Student: The target is acylphosphatase: MKAVHIIVHGVVQGVGFRYFVWRRARAYNIHGWVRNRPDGTVEILAQGEEGMLNEFIKEVKIGPPAAHVTRVDIQESSPDFTLNDFEIRF

The starting nanobody, numbered sequentially along its chain, is: EVQLVESGGGLVQPGGSLRLSCAASGRSFIVLAMGWYRQAPGKGRELVAGINAASGSTGYADSVKGRFTISRDNAKNTLYLQMNSLRPEDTAVYYCAFILVPADDPDGIDDDYWGQGTLVTVSS

Predicted structure:
């Protein structure tokens, strides 16, 4: 079990990014959440099996068709075992 | 096209109760998240309570824990906030918010939808 905290920069809000991330997280069995930050970035907490998490991160760096990702900041974090699904948050 | 209609606000004495309702209507959509916010005069909008549409998990601001209960009726796309033991500091305009995405569109663009607000005044 590995966990990461991700901040996605670019044209990433209002482009379907949260829904894209939610769908991909389910495909890779990733638990955590995604939200829009007031500064225009997208924040993700993602945890799962390391190989699947790495594939999930690759897709986040691409984003949905309408997005334009310019930078992705990734930090390792401690797994939170109370997270048993992937959620879109405010 | 998507409409959120809040109701249930009003004037109430300290210690009283109110129940807010918010109904979402319009075209076919998937509900991703739901919540109640409030904005007191001269302050920013703050999250009061939220519920995740998939898991049903709830969260509350510390200032309302034990007094407010968020709930939903998924068949009606309706969100509720039961407010008990009301205090003067709960006075604010309360807004419901939904995160929605068009149904049956895998490339759908999710967006935040806000009601127009309902005023709650707690005063003796």
């Amino acid at each position: 079990m590995k966990a990461v905290h991700i901040i996605v920069h670019g044209v990433v809000q209002g482009v379907g990014f949260r829904y894209f991330v939610w769908r991909r997280a389910r495909a890779y069995n990733i638990h955590g959440w995604v939200r829009n930050r007031p500064d225009g970035t997208v924040e993700i907490l993602a945890q799962g099996e390391e190989g699947m998490l790495n594939e999930f991160i690759k897709e986040v760096k691409i984003g949905p068709p309408a997005a334009h990702v310019t930078r992705v900041d990734i930090q390792e974090s401690s797994p939170d075992f109370t997270l048993n699904d992937f959620e879109i948050r405010f | 096209e998507v409409q959120l209609v809040e109701s249930g606000g009003g004037l109430v004495q300290p210690g009283g109760s109110l129940r807010l309702s918010c109904a979402a209507s319009g075209r076919s959509f998937i509900v991703l998240a739901m919540g109640w916010y409030r904005q007191a005069p001269g302050k920013g909008r703050e999250l009061v309570a939220g519920i995740n549409a998939a898991s049903g998990s709830t969260g509350y601001a510390d200032s309302v824990k034990g007094r407010f209960t968020i709930s939903r009726d998924n068949a009606k796309n309706t969100l509720y906030l039961q407010m008990n033991s009301l205090r003067p500091e709960d006075t604010a305009v309360y807004y419901c918010a939904f995160i929605l995405v068009p149904a049956d569109d895998p490339d759908g663009i999710d967006d935040d939808y806000w009601g127009q607000g309902t005023l709650v005044t707690v005063s003796s």

Tutor: All the structures and binding outcomes here are computed predictions, and none has been measured.

Student: The first trial changes the nanobody's M to W at position 34 and I to Q at position 99. What happens?

Tutor: M34, in CDR1, only grazes target F90, while I99, in CDR3, rests against target R18, I88 and F90. The pair ranks far worse, and no reliable complex emerges. A polar glutamine may suit that largely hydrophobic spot poorly, or tryptophan may be too bulky. The starting design remains the template, the best so far, on which each trial builds.

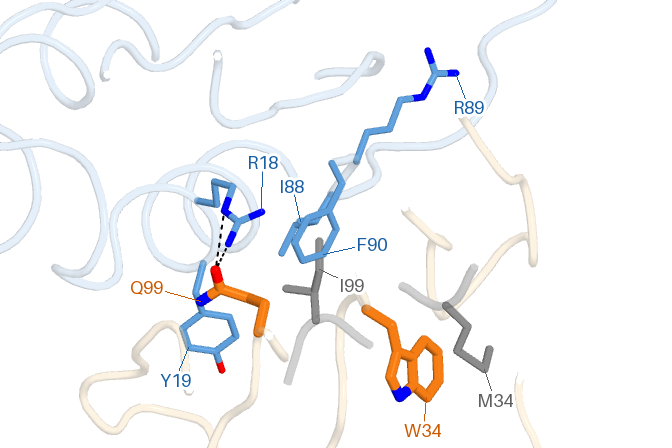
Positions 99 (I to Q) and 34 (M to W) near target R18, I88 and F90, with old side chains gray, new ones orange and target residues blue. The close-ups each come from a single predicted structure, whose polar contacts are dashed; the text follows the consensus of the predictions, so the two can differ.

Student: What about G to D at position 108 and D to Y at position 111?

Tutor: In CDR3, G108 brushes target G16 and Y19, and D111 brushes target R18. The modelled interaction gets stronger, and this becomes the template. D108 lies against Y19 and forms a salt bridge with R23 on the target's helix, while Y111 still hardly reaches R18. The new charge pair probably outweighs the loss of binder P106's backbone hydrogen bond to R23 and binder I109's contact with G16, though neither mutation is tested alone.

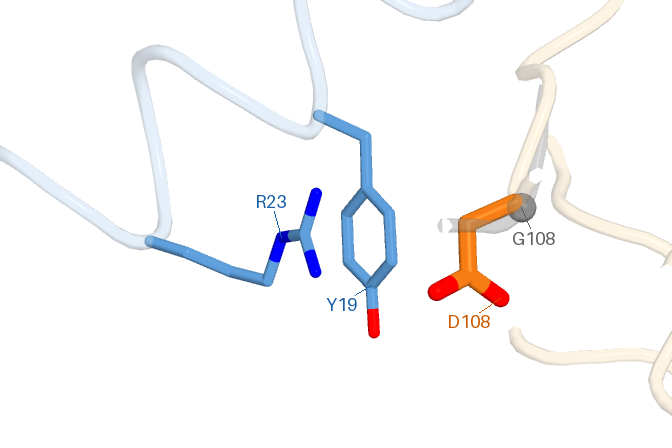
G to D at position 108, with target Y19 and R23.

Student: And N to Y at position 52 with A to H at position 97?

Tutor: N52, in CDR2, touches target E87, and A97, in CDR3, touches target F90. Computed binding is essentially unchanged, so the template stays. Y52 extends to target R89 and F90, and H97 keeps its F90 contact. More contact does not automatically bring a better prediction.

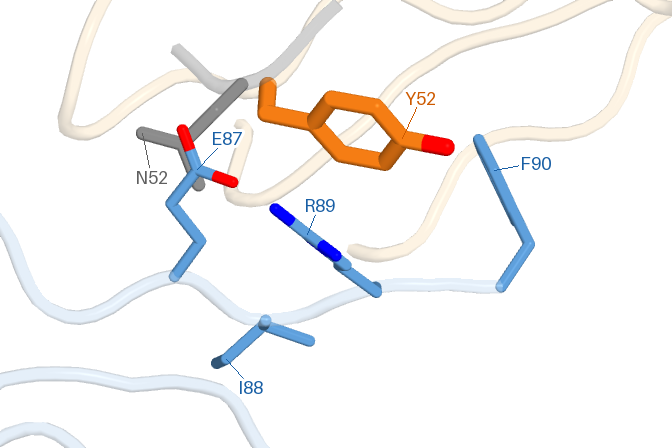
N to Y at position 52, with target E87, R89 and F90.

Student: Suppose we change D to G at position 108 and I to L at position 109.

Tutor: D108 holds target Y19 and R23, and I109 sits on target V15. The design ranks far worse, with no dependable binding arrangement. Losing the salt bridge may contribute, but the starting design docks with glycine there, so that is an incomplete explanation.

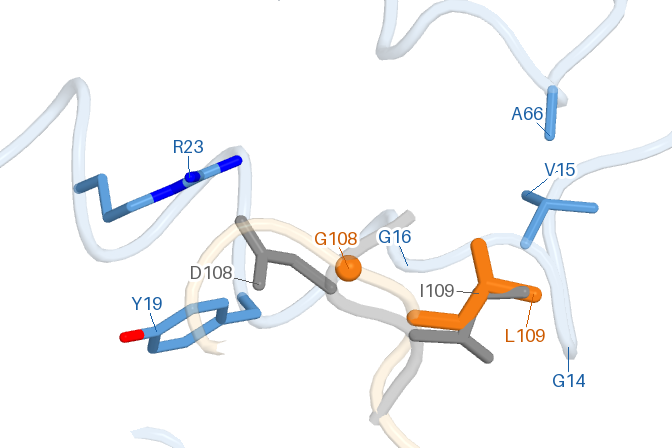
I to L at position 109 and D to G at position 108, with target V15, Y19 and R23.

Student: How about D to N at position 108, I to P at position 109 and D to E at position 112?

Tutor: Besides those contacts of D108 and I109, the template has D112 paired with target R18. Computed binding drops sharply, and the nanobody cannot be placed with confidence. Asparagine removes a charge, proline constrains the backbone and glutamate lengthens a side chain, so any of them could unsettle CDR3.

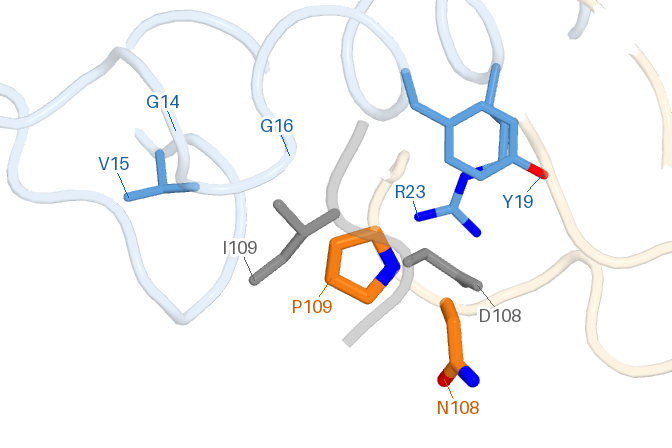
I to P at position 109 and D to N at position 108, with target V15, Y19 and R23.

Student: What comes of A to G at position 33 and Y to F at position 111?

Tutor: A33, in CDR1, touches target F90, and Y111 skims target R18. This is expected to be a much weaker binder. G33 has no lasting contact, F111 remains peripheral, and binder D110 leaves target G16. Alanine's methyl group may help seat F90, although the missing tyrosine hydroxyl could matter too.

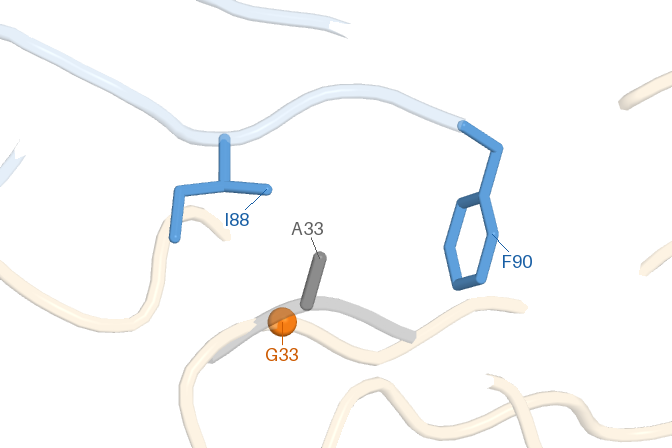
A to G at position 33, with target I88 and F90.

Student: Take S to Y at position 57, I to F at position 99 and I to M at position 109.

Tutor: S57, in CDR2, hydrogen-bonds to target E87, I99 meets target R18, I88 and F90, and I109 meets target V15. The modelled interaction gets much weaker. Y57 touches target R89 instead, F99 loses F90, and M109 makes a backbone hydrogen bond with target G16. Despite some gains elsewhere, binder D108 loses both Y19 and R23, which suggests that the larger side chains shift the interface.

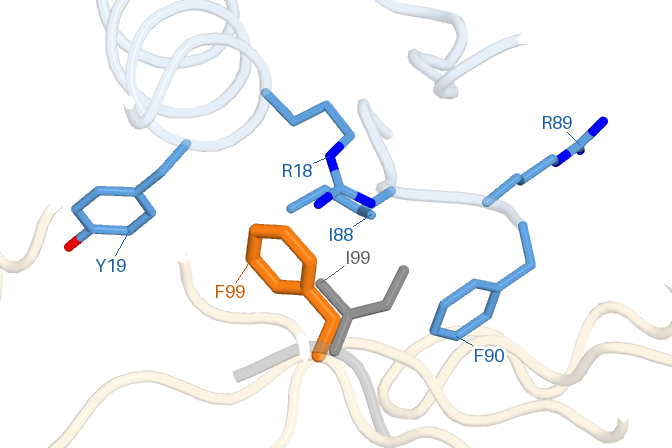
I to F at position 99, with target R18, I88 and F90.

Student: What of A to F at position 54, P to Y at position 102 and I to L at position 109?

Tutor: A54, in CDR2, just reaches target W22, P102 has no consistent contact, and I109 rests on target V15. Computed binding goes up, and all three mutations enter the template. F54 packs against W22, L109 keeps V15, and Y102 stays off the target. Binder D110 trades its packing on R18 and its contacts with Y19 for hydrogen bonds to the target backbone at V15, G16 and R18. Aromatic packing and a better-seated aspartate are plausible reasons, though the credit cannot be divided. Leucine at 109 is evidently acceptable in this setting.

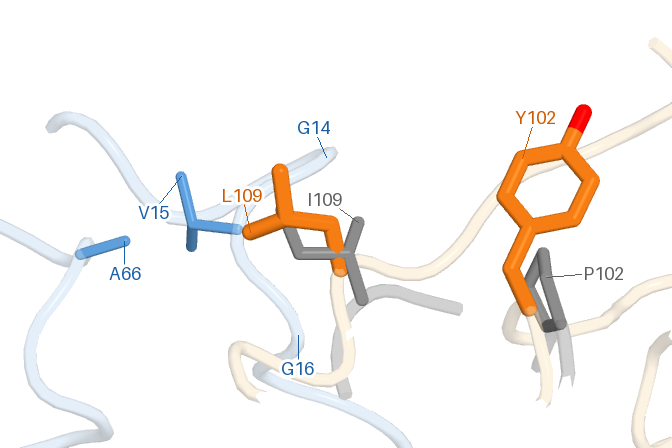
I to L at position 109 and P to Y at position 102, with target G14, V15 and G16.

Student: Then S to G at position 55 and D to Q at position 112?

Tutor: S55 touches target D85, and D112 forms a salt bridge with target R18. The result ranks far below the template. G55 scarcely reaches D85, Q112 lies against target F90, and binder D110 loses its hydrogen bond to the R18 backbone. A neutral amide probably cannot replace the negative charge beside that arginine.

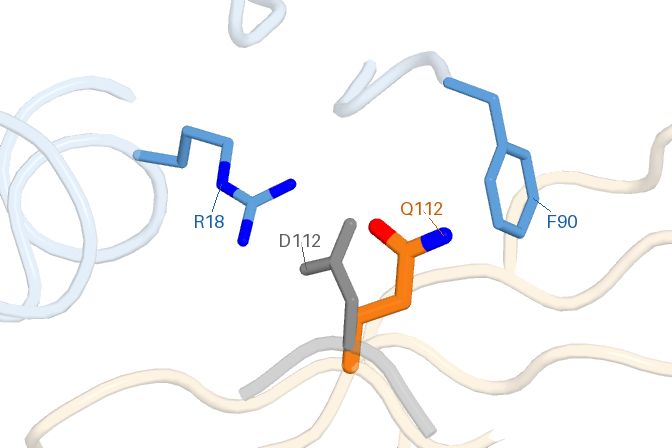
D to Q at position 112, with target R18 and F90.

Student: How do G to P at position 35, F to A at position 54 and I to F at position 99 fare?

Tutor: G35 borders target F90, F54 covers target W22, and I99 occupies its spot among target R18, I88 and F90. A much weaker binder is predicted, with no trustworthy docking to inspect. Proline may distort the backbone, alanine gives up aromatic surface, and phenylalanine may crowd position 99.

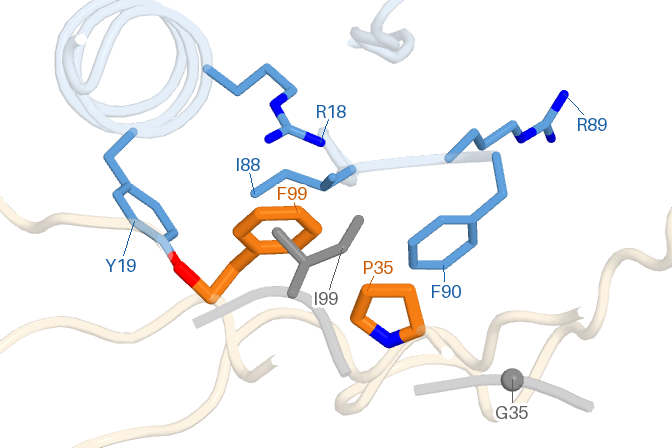
I to F at position 99 and G to P at position 35, with target R18, I88 and F90.

Student: And S to R at position 57 with L to A at position 109?

Tutor: S57 has its hydrogen bond to target E87, and L109 leans on target V15. Computed binding goes down. R57 finds a salt bridge with target D85, and binder D110 gains a hydrogen bond to the target's G14 backbone. But A109 only skims the G14 to G16 loop, and binder framework residue L47 loses target F90. The lost hydrophobic packing may outweigh the polar gains.

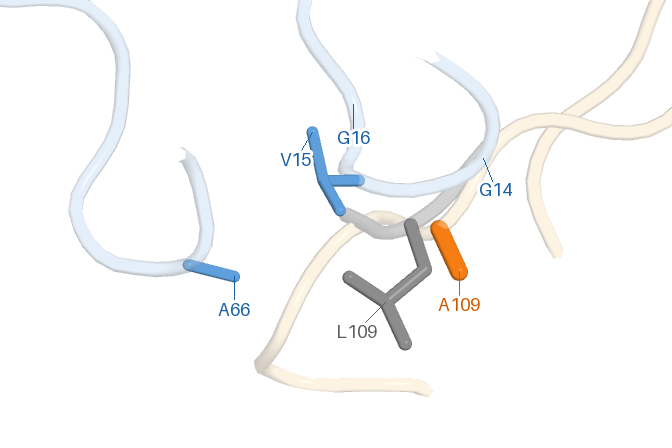
L to A at position 109, with target G14, V15 and G16.

Student: What happens with G to L at position 35 and D to K at position 108?

Tutor: G35 barely meets target F90, while D108 engages target Y19 and R23. The modelled interaction weakens greatly. L35 now contacts F90 and K108 retains Y19, but the salt bridge is gone. Lysine brings a positive charge near R23, so repulsion is a likely factor, and leucine may add crowding.

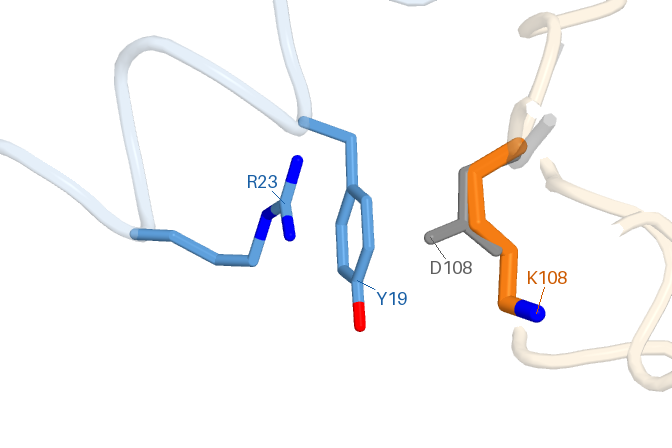
D to K at position 108, with target Y19 and R23.

Student: Consider F to I at position 54 and S to R at position 55.

Tutor: F54 lies on target W22, and S55 on target D85. This pair ranks much worse. I54 still touches W22 and R55 adds a salt bridge with D85, but binder L47 loses target F90 and binder D110 loses its hydrogen bond to target V15. Perhaps a flat ring suits tryptophan better, or the long arginine displaces the nanobody.

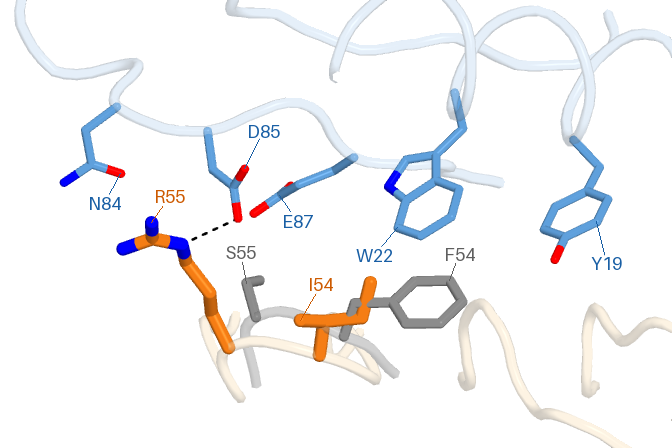
S to R at position 55 and F to I at position 54, with target W22 and D85.

Student: What about S to W at position 55 and I to L at position 99?

Tutor: S55 adjoins target D85, and I99 bridges target R18, I88 and F90. Predicted binding falls steeply, leaving no convincing complex. Tryptophan may not fit in serine's space, and leucine, though the same size as isoleucine, branches differently. Either could be responsible.

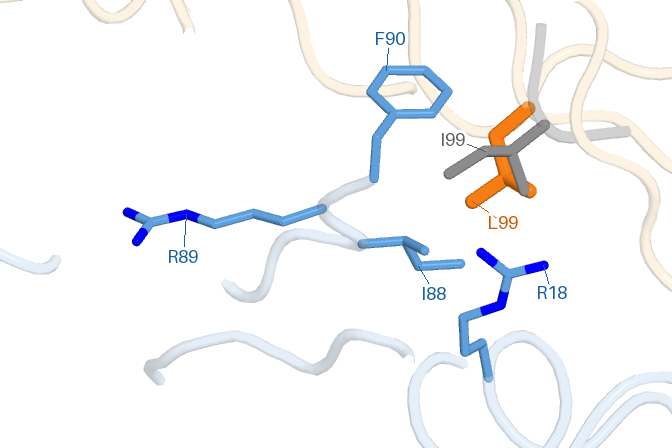
I to L at position 99, with target R18, I88 and F90.

Student: And G to F at position 35 with L to A at position 109?

Tutor: G35 sits at the edge of target F90, and L109 against target V15. The design is expected to bind far more weakly. F35 contacts F90, but binder A33 and L47 lose it, and A109 again barely meets the target loop. CDR2 gives up its hydrogen bond to target E87 and makes others to D85 and the F86 backbone. The added ring may push F90 out of its usual seat.

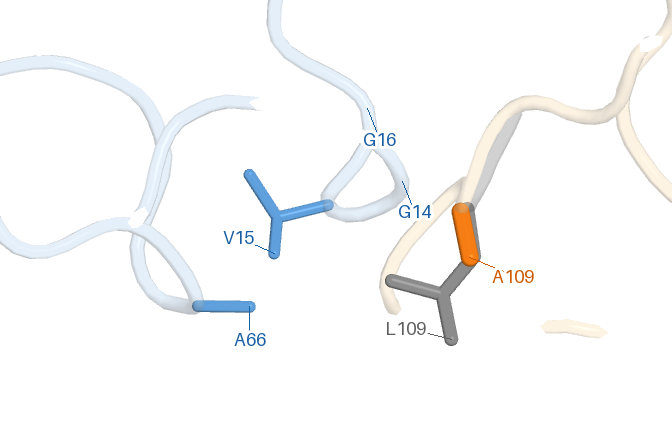
L to A at position 109, with target G14, V15 and G16.

Student: How does S to I at position 57 do with I to V at position 99?

Tutor: S57 bonds to target E87, and I99 nestles among target R18, I88 and F90. Computed binding goes down a long way. V99 keeps those partners, but I57 has no stable contact, binder N52 loses E87 and binder L47 loses F90. Isoleucine lacks serine's hydroxyl, which probably loosens the hold on the target's strand, and valine may fill its space less well.

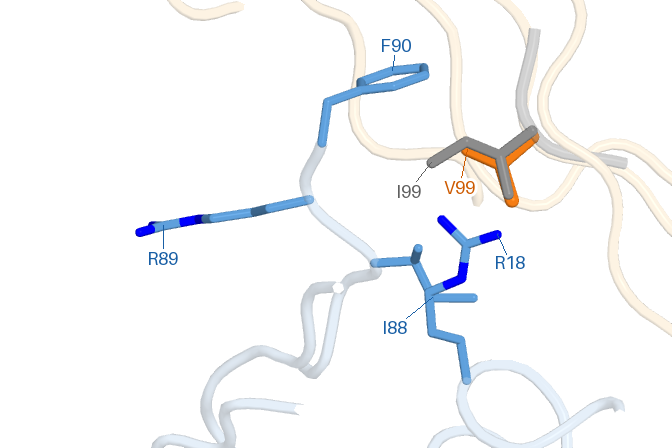
I to V at position 99, with target R18, I88 and F90.

Student: Suppose we change N to F at position 52, S to R at position 57 and I to Y at position 99.

Tutor: N52 and S57 both engage target E87, and I99 has its usual partners. The combination ranks far worse. F52 touches target E87 and I88, R57 forms a salt bridge with E87, and Y99 adds a hydrogen bond to the target's Y19 backbone. Binder D110 loses its hydrogen bond to the R18 backbone, but the contacts do not really explain so large a fall.

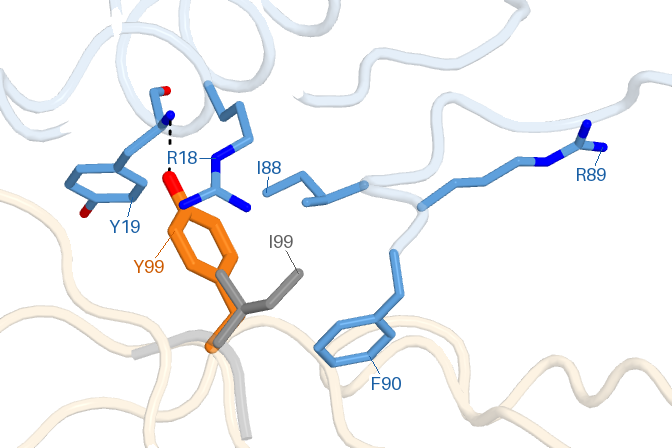
I to Y at position 99, with target R18, Y19, I88 and F90.

Student: What about A to L at position 33 and Y to F at position 111?

Tutor: A33 meets target F90, and Y111 grazes target R18. The modelled interaction is much weaker. L33 reaches target R89 and F90, and binder W114 gains F90, but binder L47 loses it and both N52 and S57 let go of target E87. Alanine may be the size that fits, although the glycine and leucine variants both carry F111, which clouds that inference.

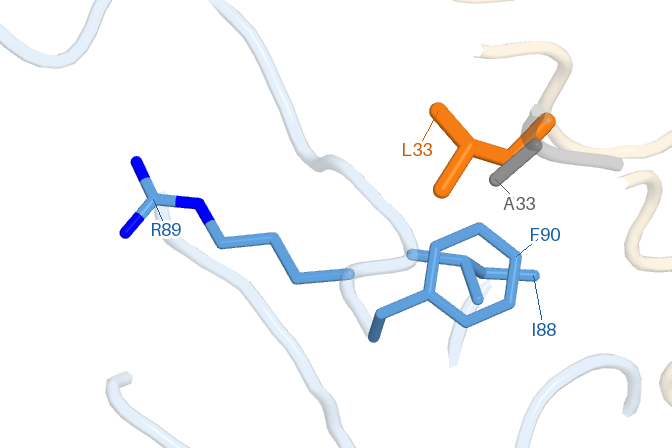
A to L at position 33, with target R89 and F90.

Student: And F to L at position 54, I to V at position 99 and Y to N at position 111?

Tutor: F54 covers target W22, I99 spans target R18, I88 and F90, and Y111 brushes R18. A far weaker binder is expected. L54 keeps W22 and N111 remains marginal, but V99 retains only F90. Binder A33 and L47 lose F90, and S57 loses its bond to target E87. Three smaller side chains plausibly leave a looser fit.

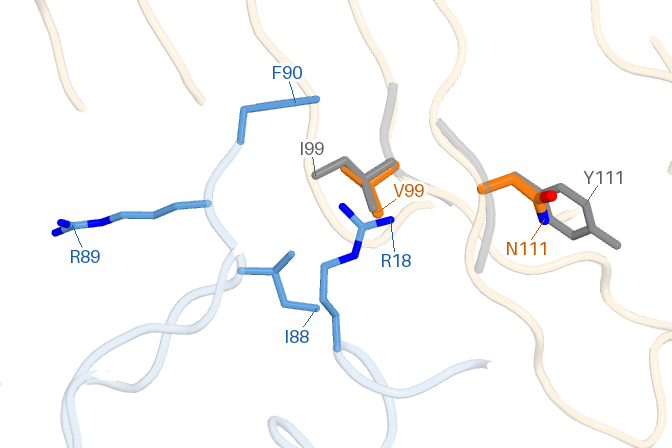
I to V at position 99 and Y to N at position 111, with target R18, I88 and F90.

Student: Which design comes out best overall?

Tutor: The one carrying A to F at position 54, P to Y at position 102, G to D at position 108, I to L at position 109 and D to Y at position 111. It ranks far better than the start, and its interface is predicted with confidence.

Its sequence is: EVQLVESGGGLVQPGGSLRLSCAASGRSFIVLAMGWYRQAPGKGRELVAGINAFSGSTGYADSVKGRFTISRDNAKNTLYLQMNSLRPEDTAVYYCAFILVYADDPDDLDYDYWGQGTLVTVSS

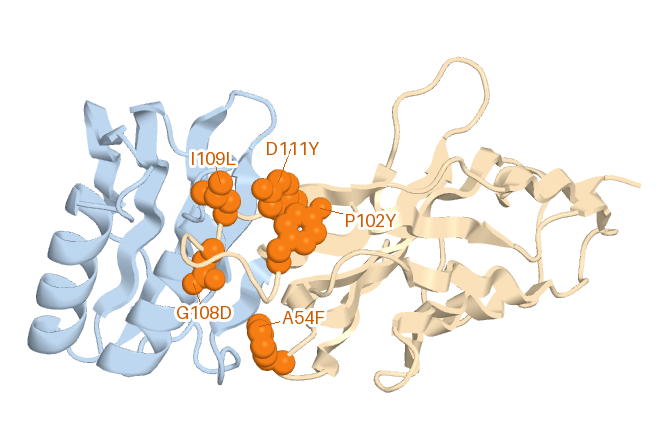
The whole final complex, with the target pale blue, the binder pale orange and the side chains that differ from the start as orange spheres.

Student: So what does this target want from a binder?

Tutor: The predictions favor acidic CDR3 residues facing the target's helix: D108 for R23, and D110 and D112 for R18, with D110 also bonding to the target backbone. They favor hydrophobic cover alongside, with binder L32 and V101 on Y19, leucine or isoleucine at 109 on V15, and an aromatic F54 on W22.

Target F90 sits among binder A33, Y37, L47, A97 and I99, and the predictions favor keeping isoleucine at 99 and little bulk at 33 and 35. Small polar serines at binder positions 55 and 57 suit target D85 and E87, while 52 and 97 seem more tolerant.

The predictions argue against removing or reversing the CDR3 negative charges, shrinking 109, replacing I99 or crowding F90, even when a new contact appears. Since every trial combines mutations, each single-position preference remains an inference.